# Swapping side chains in an antibody against a Marinobacter antitoxin domain

A tyrosine sits one residue from the end of the target, an antitoxin Xre/MbcA/ParS-like toxin-binding domain-containing protein from Marinobacter. Both chains of the starting antibody Fv gather around its ring.

Target: MDSDQKAKELFEDALKNLFDGDEQLISRWLETPVPALAGESPQTLMGTPTGCEVLERYIKKLKYGDYS

Starting Fv: VH: QVQLVQSGAEVKKPGASVKVSCKASGYNFADYFMNWMRQAPGQGLEWMGWIFPVVIYPKYADKFQGRVTFTLDTSISTAYMELSRLRSDDTAVYYCARGPLVKNALDYWGQGTLVTVSS VL: DVVMTQSPLSLPVTLGQPASISCRSSQSLLHSDGNNYLHWYLQKPGQSPQLLIYKASNRFSGVPDRFSGSGSGTDFTLKISRVEAEDVGVYYCMQSAHKPYTFGQGTKLEIK

Computed backbone of the complex, before any changes:
């Protein structure tokens, strides 16, 4: 299993954790323009290496909580 | 400064509906879940559900499914909770509170809205 | 639903003395990600709840270090090393590991 496939699987697992396994919510979120992502959808960002880095940073922020 | 400001107290008759507003400021409204709780007089807290504003996706506690509706007006950073077919045991203070994730703690709360359902 | 049981329900404390509140859940709150989804709130008289401790042991921003949380799985404790007058109110534990999210009954802390 190459490193790109492993990273993709870890990202998908992180989303399931973030959204408590709610597949409908995850699907809608992936397609939705997000203001914190400069109006890009997560799905669109996943299409480029730079977009993946932006999305990964955003996911880490959500995962670890921003309580201020 | 993160702030959640709720609408004023309401007095309703059994069978009516009530709609409570929660206006957010000091943060990006779309990025945080909005949760709703209630607290009957002299009693503990009860979670009613949440809505995720960016996707306008509500989740309701089973107890309230079919009677509660969460809505948003993102242009004014405001969340709404509407509870229908009110009965006397719906008398409570209703709170909104934000959370950064589905399972995370509710870090900032509104001041509460007293809803009284008189029989 | 996960039942959250707090003890004691009433906690009179002498000013400057320690206080300890227990919260027990009917199901484990330890998630596969290694976090315990158990949180502590204080509701001061006439106010809305405020977050003290999140995920069992993390102090929320601005919370004094005399507050600490511990525990895992089903048994959790909130400790106040030296109670001050401003600590008066009702303390609630809350779980968000399982839906619906549920709260304990509350522990009323008061100065005797």
């Amino acid at each position: 299993m190459d490193s790109d496939q492993k990273a993709k699987e870890l990202f998908e697992d992180a989303l399931k954790n973030l959204f408590d396994g709610d597949e409908q919510l995850i699907s809608r979120w992936l397609e939705t323009p997000v203001p914190a992502l400069a109006g890009e959808s997560p799905q669109t960002l996943m299409g480029t290496p730079t977009g993946c880095e932006v999305l990964e940073r955003y996911i880490k922020k959500l995962k670890y909580g921003d309580y201020s | 400064q993160v702030q959640l400001v709720q609408s004023g107290a309401e007095v309703k008759k059994p069978g009516a509906s009530v709609k409570v507003s929660c206006k957010a400021s000091g943060y990006n409204f779309a990025d945080y879940f909005m949760n709703w709780m209630r607290q009957a007089p002299g009693q503990g807290l009860e979670w009613m559900g949440w809505i995720f504003p960016v996707v306008i996706y509500p989740k309701y506690a089973d107890k309230f499914q079919g009677r509660v509706t969460f809505t948003l007006d993102t242009s004014i950073s405001t969340a709404y909770m509407e509870l229908s077919r009110l009965r006397s045991d719906d008398t409570a203070v209703y709170y909104c509170a934000r959370g950064p994730l589905v399972k995370n703690a509710l870090d900032y709360w509104g001041q509460g809205t007293l809803v009284t359902v008189s029989s | 639903d996960v039942v959250m049981t707090q003890s004691p329900l009433s906690l009179p404390v002498t000013l400057g003395q320690p206080a300890s509140i227990s919260c027990r859940s009917s199901q484990s709150l330890l998630h596969s990600d290694g976090n315990n989804y158990l949180h502590w709130y204080l509701q001061k008289p006439g106010q809305s709840p405020q977050l003290l401790i999140y995920k069992a042991s993390n102090r929320f921003s601005g919370v004094p270090d005399r507050f600490s949380g511990s525990g895992s799985g089903t048994d959790f404790t909130l400790k106040i090393s030296r109670v001050e007058a401003e600590d008066v109110g009702v303390y609630y534990c809350m779980q968000s590991a399982h839906k619906p999210y549920t709260f304990g009954q509350g522990t009323k802390l008061e100065i005797k």

That tyrosine is target Tyr67, in the tail loop. The site also includes helical target residues such as Phe19, Leu25, Arg28 and Trp29, and a loop bearing Asp20 and Asp22. Antibody residues are marked VH or VL, and numbering is sequential along each chain.

Each design is compared with the template, the best design so far. All structures and binding outcomes here are computed predictions, and none comes from an experiment.

## 1. VH Arg98→Trp

VH Arg98→Trp is predicted to impair binding. This CDR-H3 arginine only grazes target Asp66, and tryptophan finds no lasting partner. The pose shifts, and nearby CDR-H3 residues lose packing against target Phe19, Asp20 and Tyr67. The arginine may therefore help position the loop, and it stays.

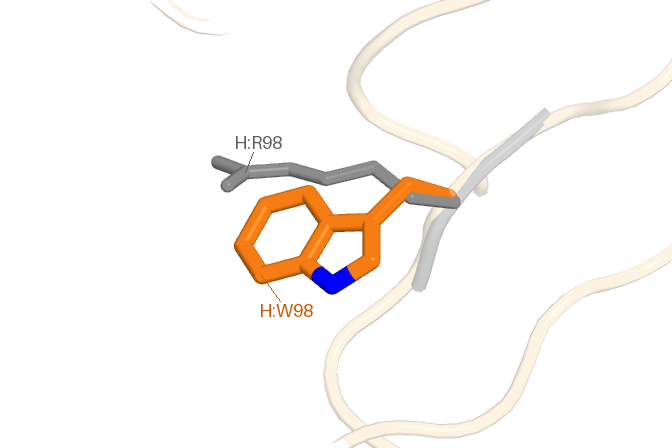
VH Arg98→Trp is shown with the old binder laid onto the new pose, the old side chain gray and the new orange; target residues, otherwise blue, are too distant to appear. Here and below, any dashes link polar atoms that lie close in one sampled model; only those that persist from model to model count as bonds in the text.

## 2. VH Tyr57→Arg

With VH Tyr57→Arg, the antibody is expected to be a far weaker binder. The CDR-H2 tyrosine hydrogen-bonds to target Asp22 and Gln24 while lying against Leu25 and Arg28. The arginine design yields no reliable pose, so its contacts are unknown. Losing the ring and bringing positive charge near target Arg28 are plausible costs. The template keeps tyrosine.

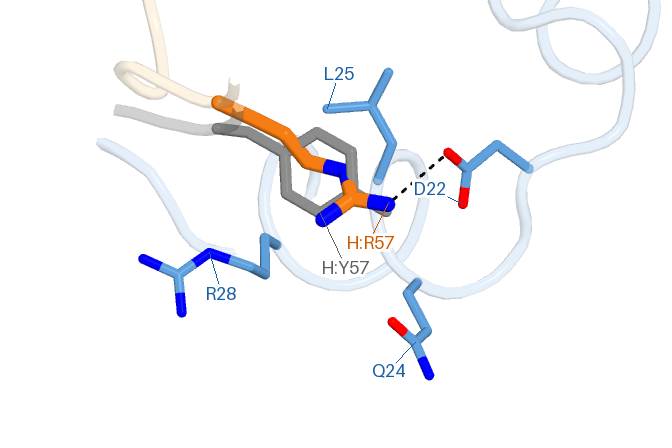
VH Tyr57→Arg is shown with target Asp22, Gln24, Leu25 and Arg28.

## 3. VH Val54→Leu + VH Val102→Pro

Together, VH Val54→Leu + VH Val102→Pro are expected to enhance affinity, and both enter the template. In CDR-H2, leucine rests on target Thr32, whereas valine met Val34. In CDR-H3, proline retains contact with target Phe19 but gives up Asp20.

Other contacts disappear too, including the hydrogen bond from VH Tyr57 to target Gln24, so contacts do not explain the gain. Proline may stiffen the loop, but neither swap can be credited alone.

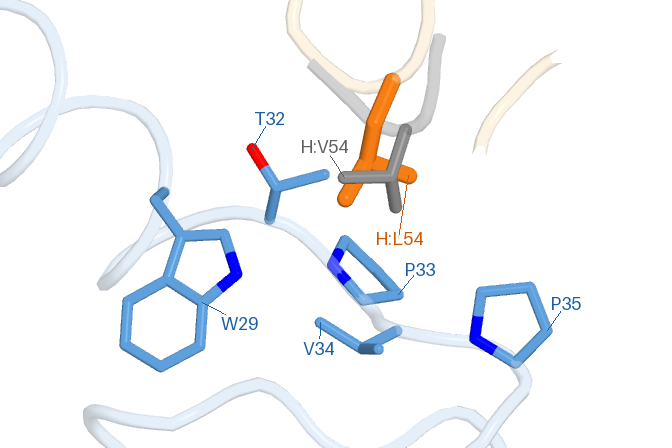
VH Val54→Leu appears beside target Trp29, Thr32, Pro33, Val34 and Pro35.

## 4. VH Pro102→Arg

VH Pro102→Arg is expected to reduce affinity, so proline remains. Where proline lies against target Phe19, arginine reaches target Lys63 and hydrogen-bonds to its backbone. VH Phe52 replaces VH Phe33 against target Phe19, and VH Lys103 loses its bond to the backbone of target Asn17. A compact, nonpolar residue seems better suited to seating this loop.

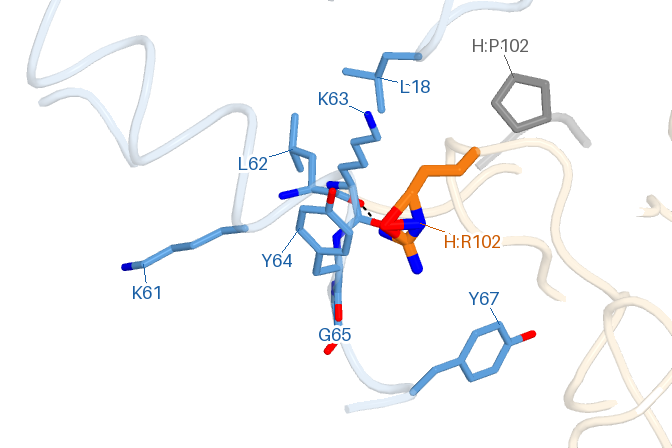
VH Pro102→Arg is shown near target Leu18, Lys63 and Tyr67, with the old binder laid onto the new pose.

## 5. VH Leu54→Tyr

The design carrying VH Leu54→Tyr is expected to be a weaker binder. Tyrosine keeps leucine's contact with target Thr32, adds Trp29 and Val34, and hydrogen-bonds to the Pro33 backbone. However, VH Tyr57 loses its packing against target Arg28. The larger ring may gain contacts at the expense of the loop's overall fit. Leucine stays.

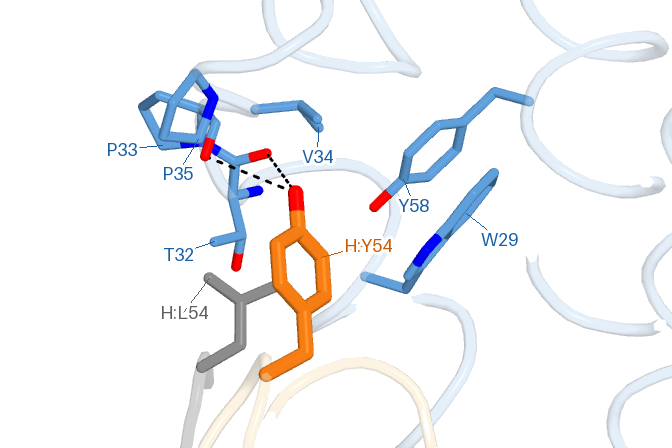
Target Trp29, Thr32, Pro33 and Val34 are drawn around VH Leu54→Tyr.

## 6. VH Lys59→Tyr

Predicted binding is about the same after VH Lys59→Tyr, and the template is unchanged. The CDR-H2 lysine forms a salt bridge with target Asp22, which tyrosine merely brushes. Elsewhere, VH Asn104 gains contact with target Tyr67. That may compensate, or the bridge may be worth little, since charges must shed water to pair.

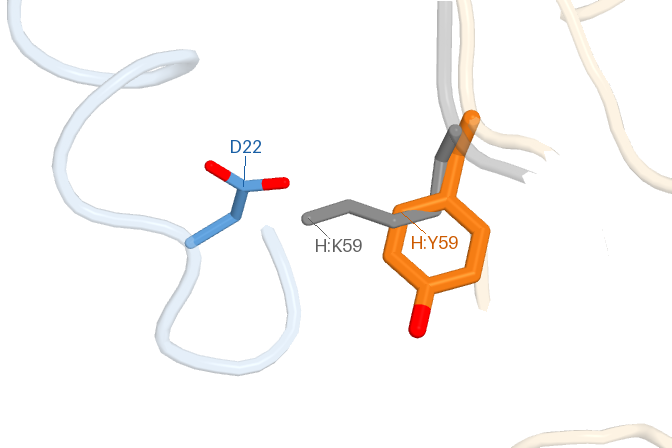
VH Lys59→Tyr is shown beside target Asp22.

## 7. VH Val55→Thr

VH Val55→Thr is predicted to improve binding and joins the template. Both residues fit against target Arg28 and Trp29, but threonine trades Thr32 for Leu25. Its backbone also hydrogen-bonds to target Arg28, recovering a bond seen in the starting design. Threonine keeps valine's branched shape while replacing a methyl with a hydroxyl, which may suit this partly polar spot facing CDR-H2.

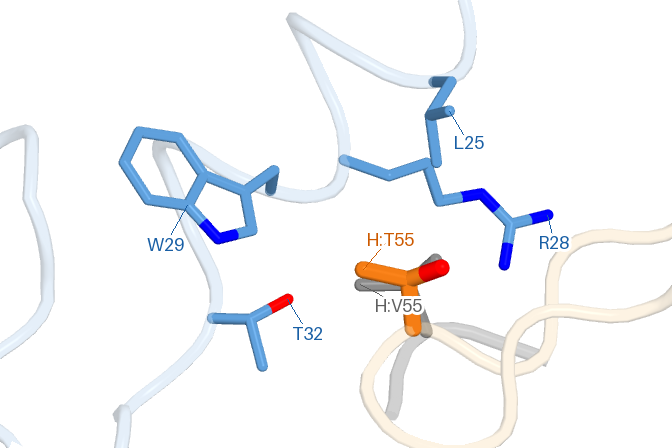
VH Val55→Thr appears with target Leu25, Arg28, Trp29 and Thr32.

## 8. VH Ala105→Phe + VL Tyr54→Leu

Combining VH Ala105→Phe + VL Tyr54→Leu is predicted to impair binding, and neither is kept. In CDR-H3, alanine's backbone hydrogen bond to target Tyr67 gives way to packing by phenylalanine. The VL framework leucine touches that same target residue, as tyrosine did. Farther away, contacts around target Phe19 rearrange, and VH Ile56 loses its backbone bond to target Arg28. Crowding at the tail is possible, but the two effects cannot be separated here.

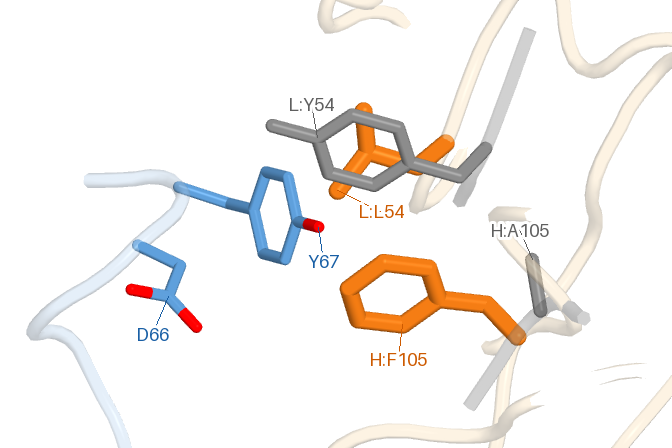
VH Ala105→Phe + VL Tyr54→Leu are shown with target Asp66 and Tyr67.

## 9. VH Phe33→Tyr + VH Ala105→Ser

VH Phe33→Tyr + VH Ala105→Ser are expected to leave affinity much as it is, so neither is adopted. The CDR-H1 ring loosens against target Phe19 and Leu25, and serine lacks alanine's backbone bond to target Tyr67. Meanwhile, VH Asp31 gains a hydrogen bond to target Tyr58 and contact with Leu62. Gains and losses may roughly cancel.

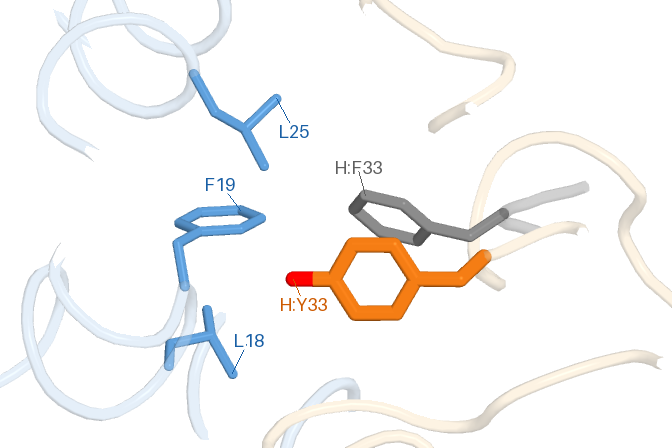
VH Phe33→Tyr is drawn with target Leu18, Phe19 and Leu25.

## 10. VH Pro100→Trp

With VH Pro100→Trp, the design is expected to be a stronger binder and becomes the template. This CDR-H3 proline rests on target Tyr67. Tryptophan instead spreads across target Leu62, Gly65 and Asp66 and hydrogen-bonds to the Leu62 backbone. Its broad ring and NH donor plausibly suit a helix end, where backbone carbonyls are available.

Target Tyr67 also loses contacts with VH Ala105, VH Asp107 and VL Phe60, suggesting that the original grip on the tail is replaceable.

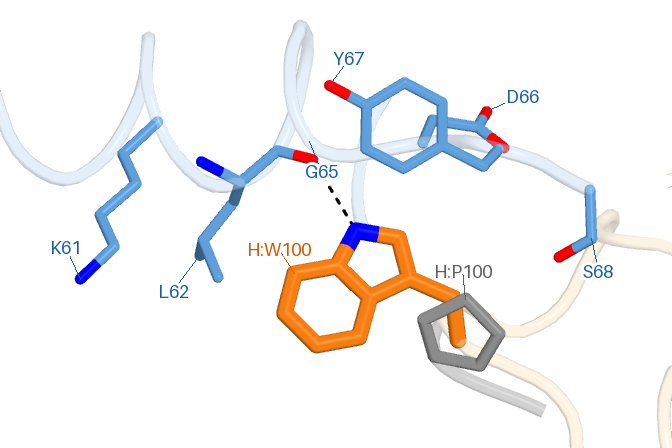
VH Pro100→Trp appears among target Lys61, Leu62, Gly65, Asp66, Tyr67 and Ser68.

## 11. VH Asn104→Ser

Little change in binding is predicted for VH Asn104→Ser. Serine preserves this CDR-H3 position's hydrogen bond to target Asp66, while its packing moves from Ser68 to Tyr67. VH Trp100 and VH Ala105 also gain backbone bonds to target Tyr67. Either small polar residue seems adequate, and asparagine stays.

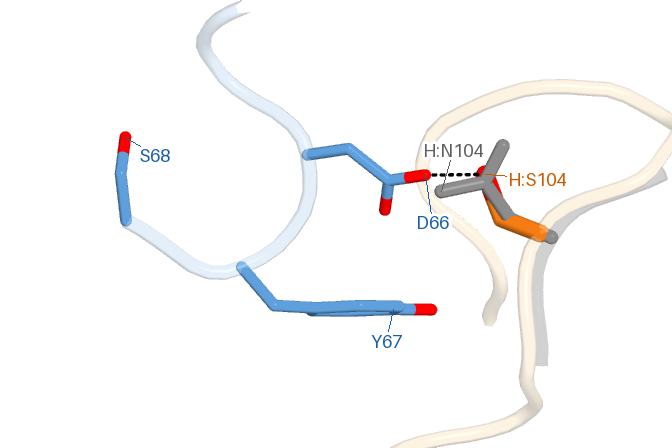
VH Asn104→Ser is shown with target Asp66, Tyr67 and Ser68.

## 12. VH Asn28→Thr

VH Asn28→Thr is expected to give a comparable binder and is not carried forward. Neither residue at this CDR-H1 position makes steady contact with the target, which fits the outcome. VL His31 loses its hydrogen bond to target Asn17, apparently at little cost.

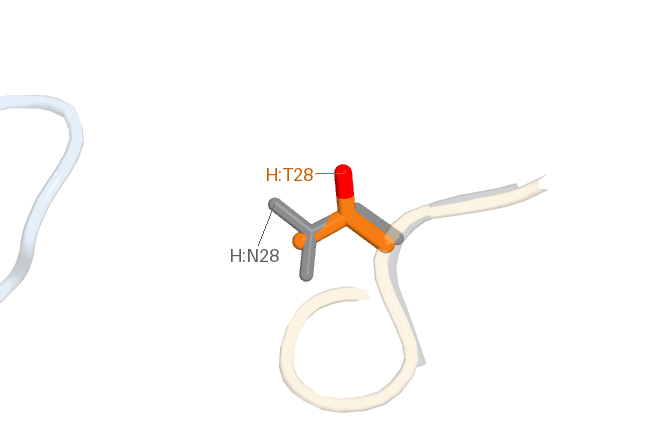
VH Asn28→Thr is shown with no target residue close enough to draw.

## 13. VH Leu101→Met

Affinity is expected to hold about level with VH Leu101→Met. The CDR-H3 leucine skims target Leu18, Phe19 and Leu62, whereas methionine settles more closely against the first two. The cost of ordering a more flexible side chain may offset that packing. The template retains leucine.

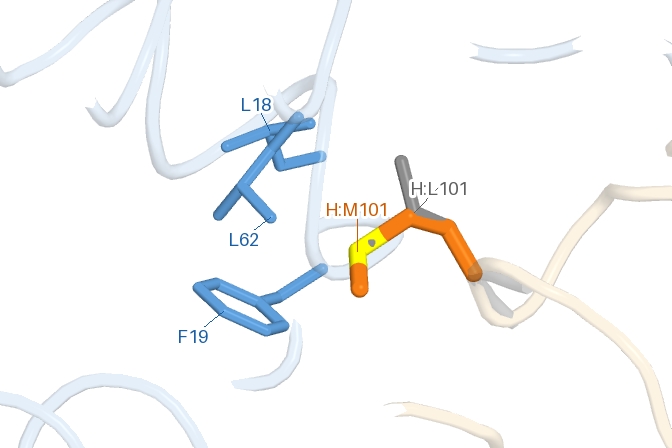
Target Leu18, Phe19 and Leu62 accompany VH Leu101→Met.

## 14. VH Thr55→Val + VH Asn104→Pro

VH Thr55→Val + VH Asn104→Pro are predicted to impair binding severely, and both are dropped. Valine keeps threonine's contacts with target Arg28 and Trp29 and adds Thr32. Proline loses asparagine's hydrogen bond to target Asp66 and its contact with Ser68. Other VH residues lose packing against target Phe19, Leu25 and Asp66.

Proline cannot donate a hydrogen bond and may distort CDR-H3. However, the valine also reverses the swap from design 7, so the loss cannot be assigned to proline alone.

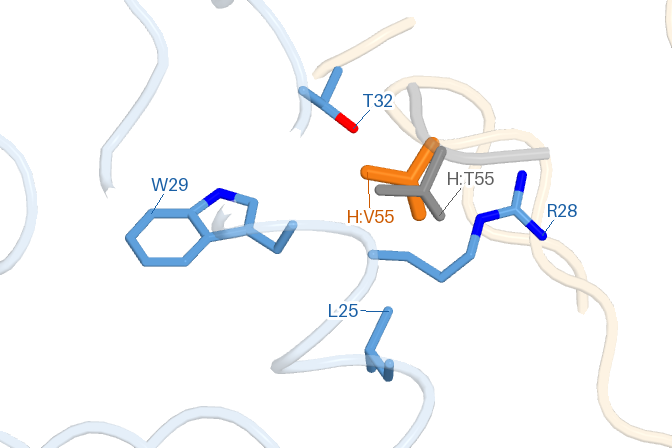
VH Thr55→Val is drawn beside target Leu25, Arg28, Trp29 and Thr32.

## 15. VH Ala105→Ser

On its own, VH Ala105→Ser is predicted to leave binding essentially unchanged. In this template, alanine lies against target Ser68 and shares a backbone-to-backbone hydrogen bond with it. Serine makes only glancing contact, but VL Tyr54 gains a bond to the backbone of target Tyr67, perhaps compensating. Alanine stays.

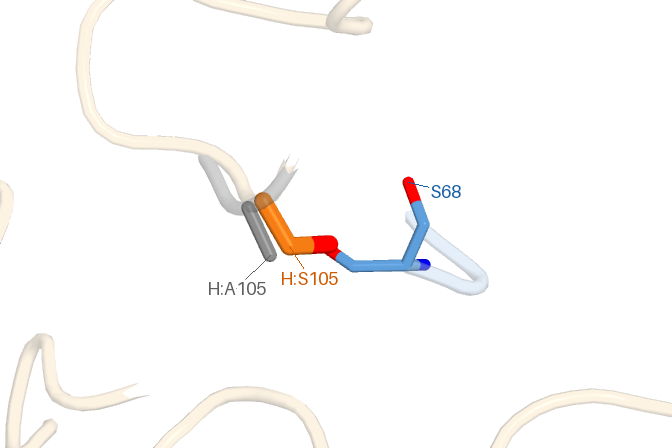
VH Ala105→Ser appears next to target Ser68.

## 16. VL Tyr54→Asn

The VL Tyr54→Asn design is expected to bind about as well as the template, which stands. The framework tyrosine touches target Tyr67 and Ser68, while asparagine reaches only Ser68. An aromatic ring here seems dispensable in this arrangement of the tail.

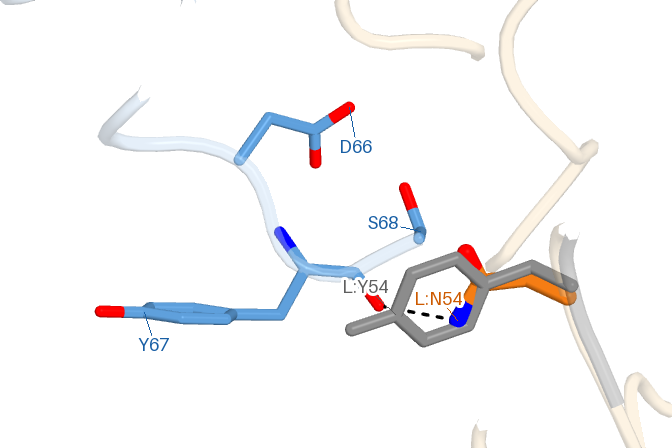
VL Tyr54→Asn is shown with target Asp66, Tyr67 and Ser68.

## What this target wants from a binder

The best overall is design 10, carrying VH Val54→Leu + VH Val55→Thr + VH Pro100→Trp + VH Val102→Pro. It is expected to be a far stronger binder than the starting Fv, and its interface is modelled with confidence.

Final Fv: VH: QVQLVQSGAEVKKPGASVKVSCKASGYNFADYFMNWMRQAPGQGLEWMGWIFPLTIYPKYADKFQGRVTFTLDTSISTAYMELSRLRSDDTAVYYCARGWLPKNALDYWGQGTLVTVSS VL: DVVMTQSPLSLPVTLGQPASISCRSSQSLLHSDGNNYLHWYLQKPGQSPQLLIYKASNRFSGVPDRFSGSGSGTDFTLKISRVEAEDVGVYYCMQSAHKPYTFGQGTKLEIK

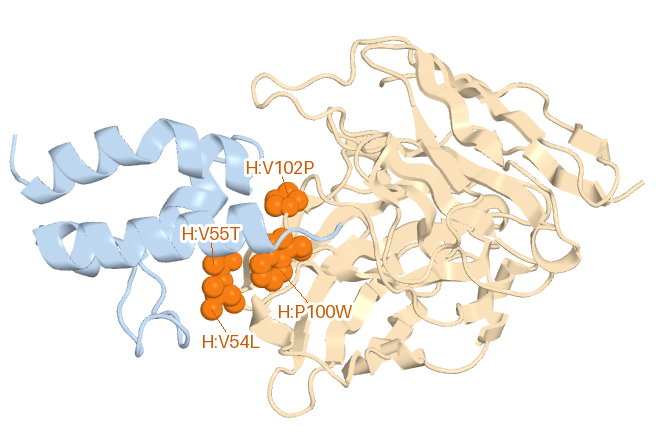
The whole final complex shows the target in pale blue and the binder in pale orange, with side chains that differ from the start as orange spheres.

Along the target stretch from Asp22 to Thr32, the predictions favor tyrosine at VH 57, offering both a ring and a hydroxyl, and the small, polar threonine at VH 55. At VH 54, medium-sized leucine is preferred to tyrosine. The aromatic VH Phe33, Trp50 and Phe52 cover target Leu25.

In CDR-H3, they favor tryptophan at VH 100 against the helix end near target Leu62, and a compact, nonpolar residue such as proline at VH 102 against target Phe19. VH 104 suits a small hydrogen-bonding partner for target Asp66, and VH 105 accepts alanine or serine. VH 28, VH 59, VH 101 and VL 54 each tolerate the swap tested alone there.

The predictions argue against arginine at VH 57 or VH 102 and tryptophan at VH 98. Proline at VH 104 and phenylalanine at VH 105 are suspect, though each appears only in a paired swap. Across the site, the models seem to favor side chains that let the whole loop fit, since added local contacts alone do not reliably improve predicted binding.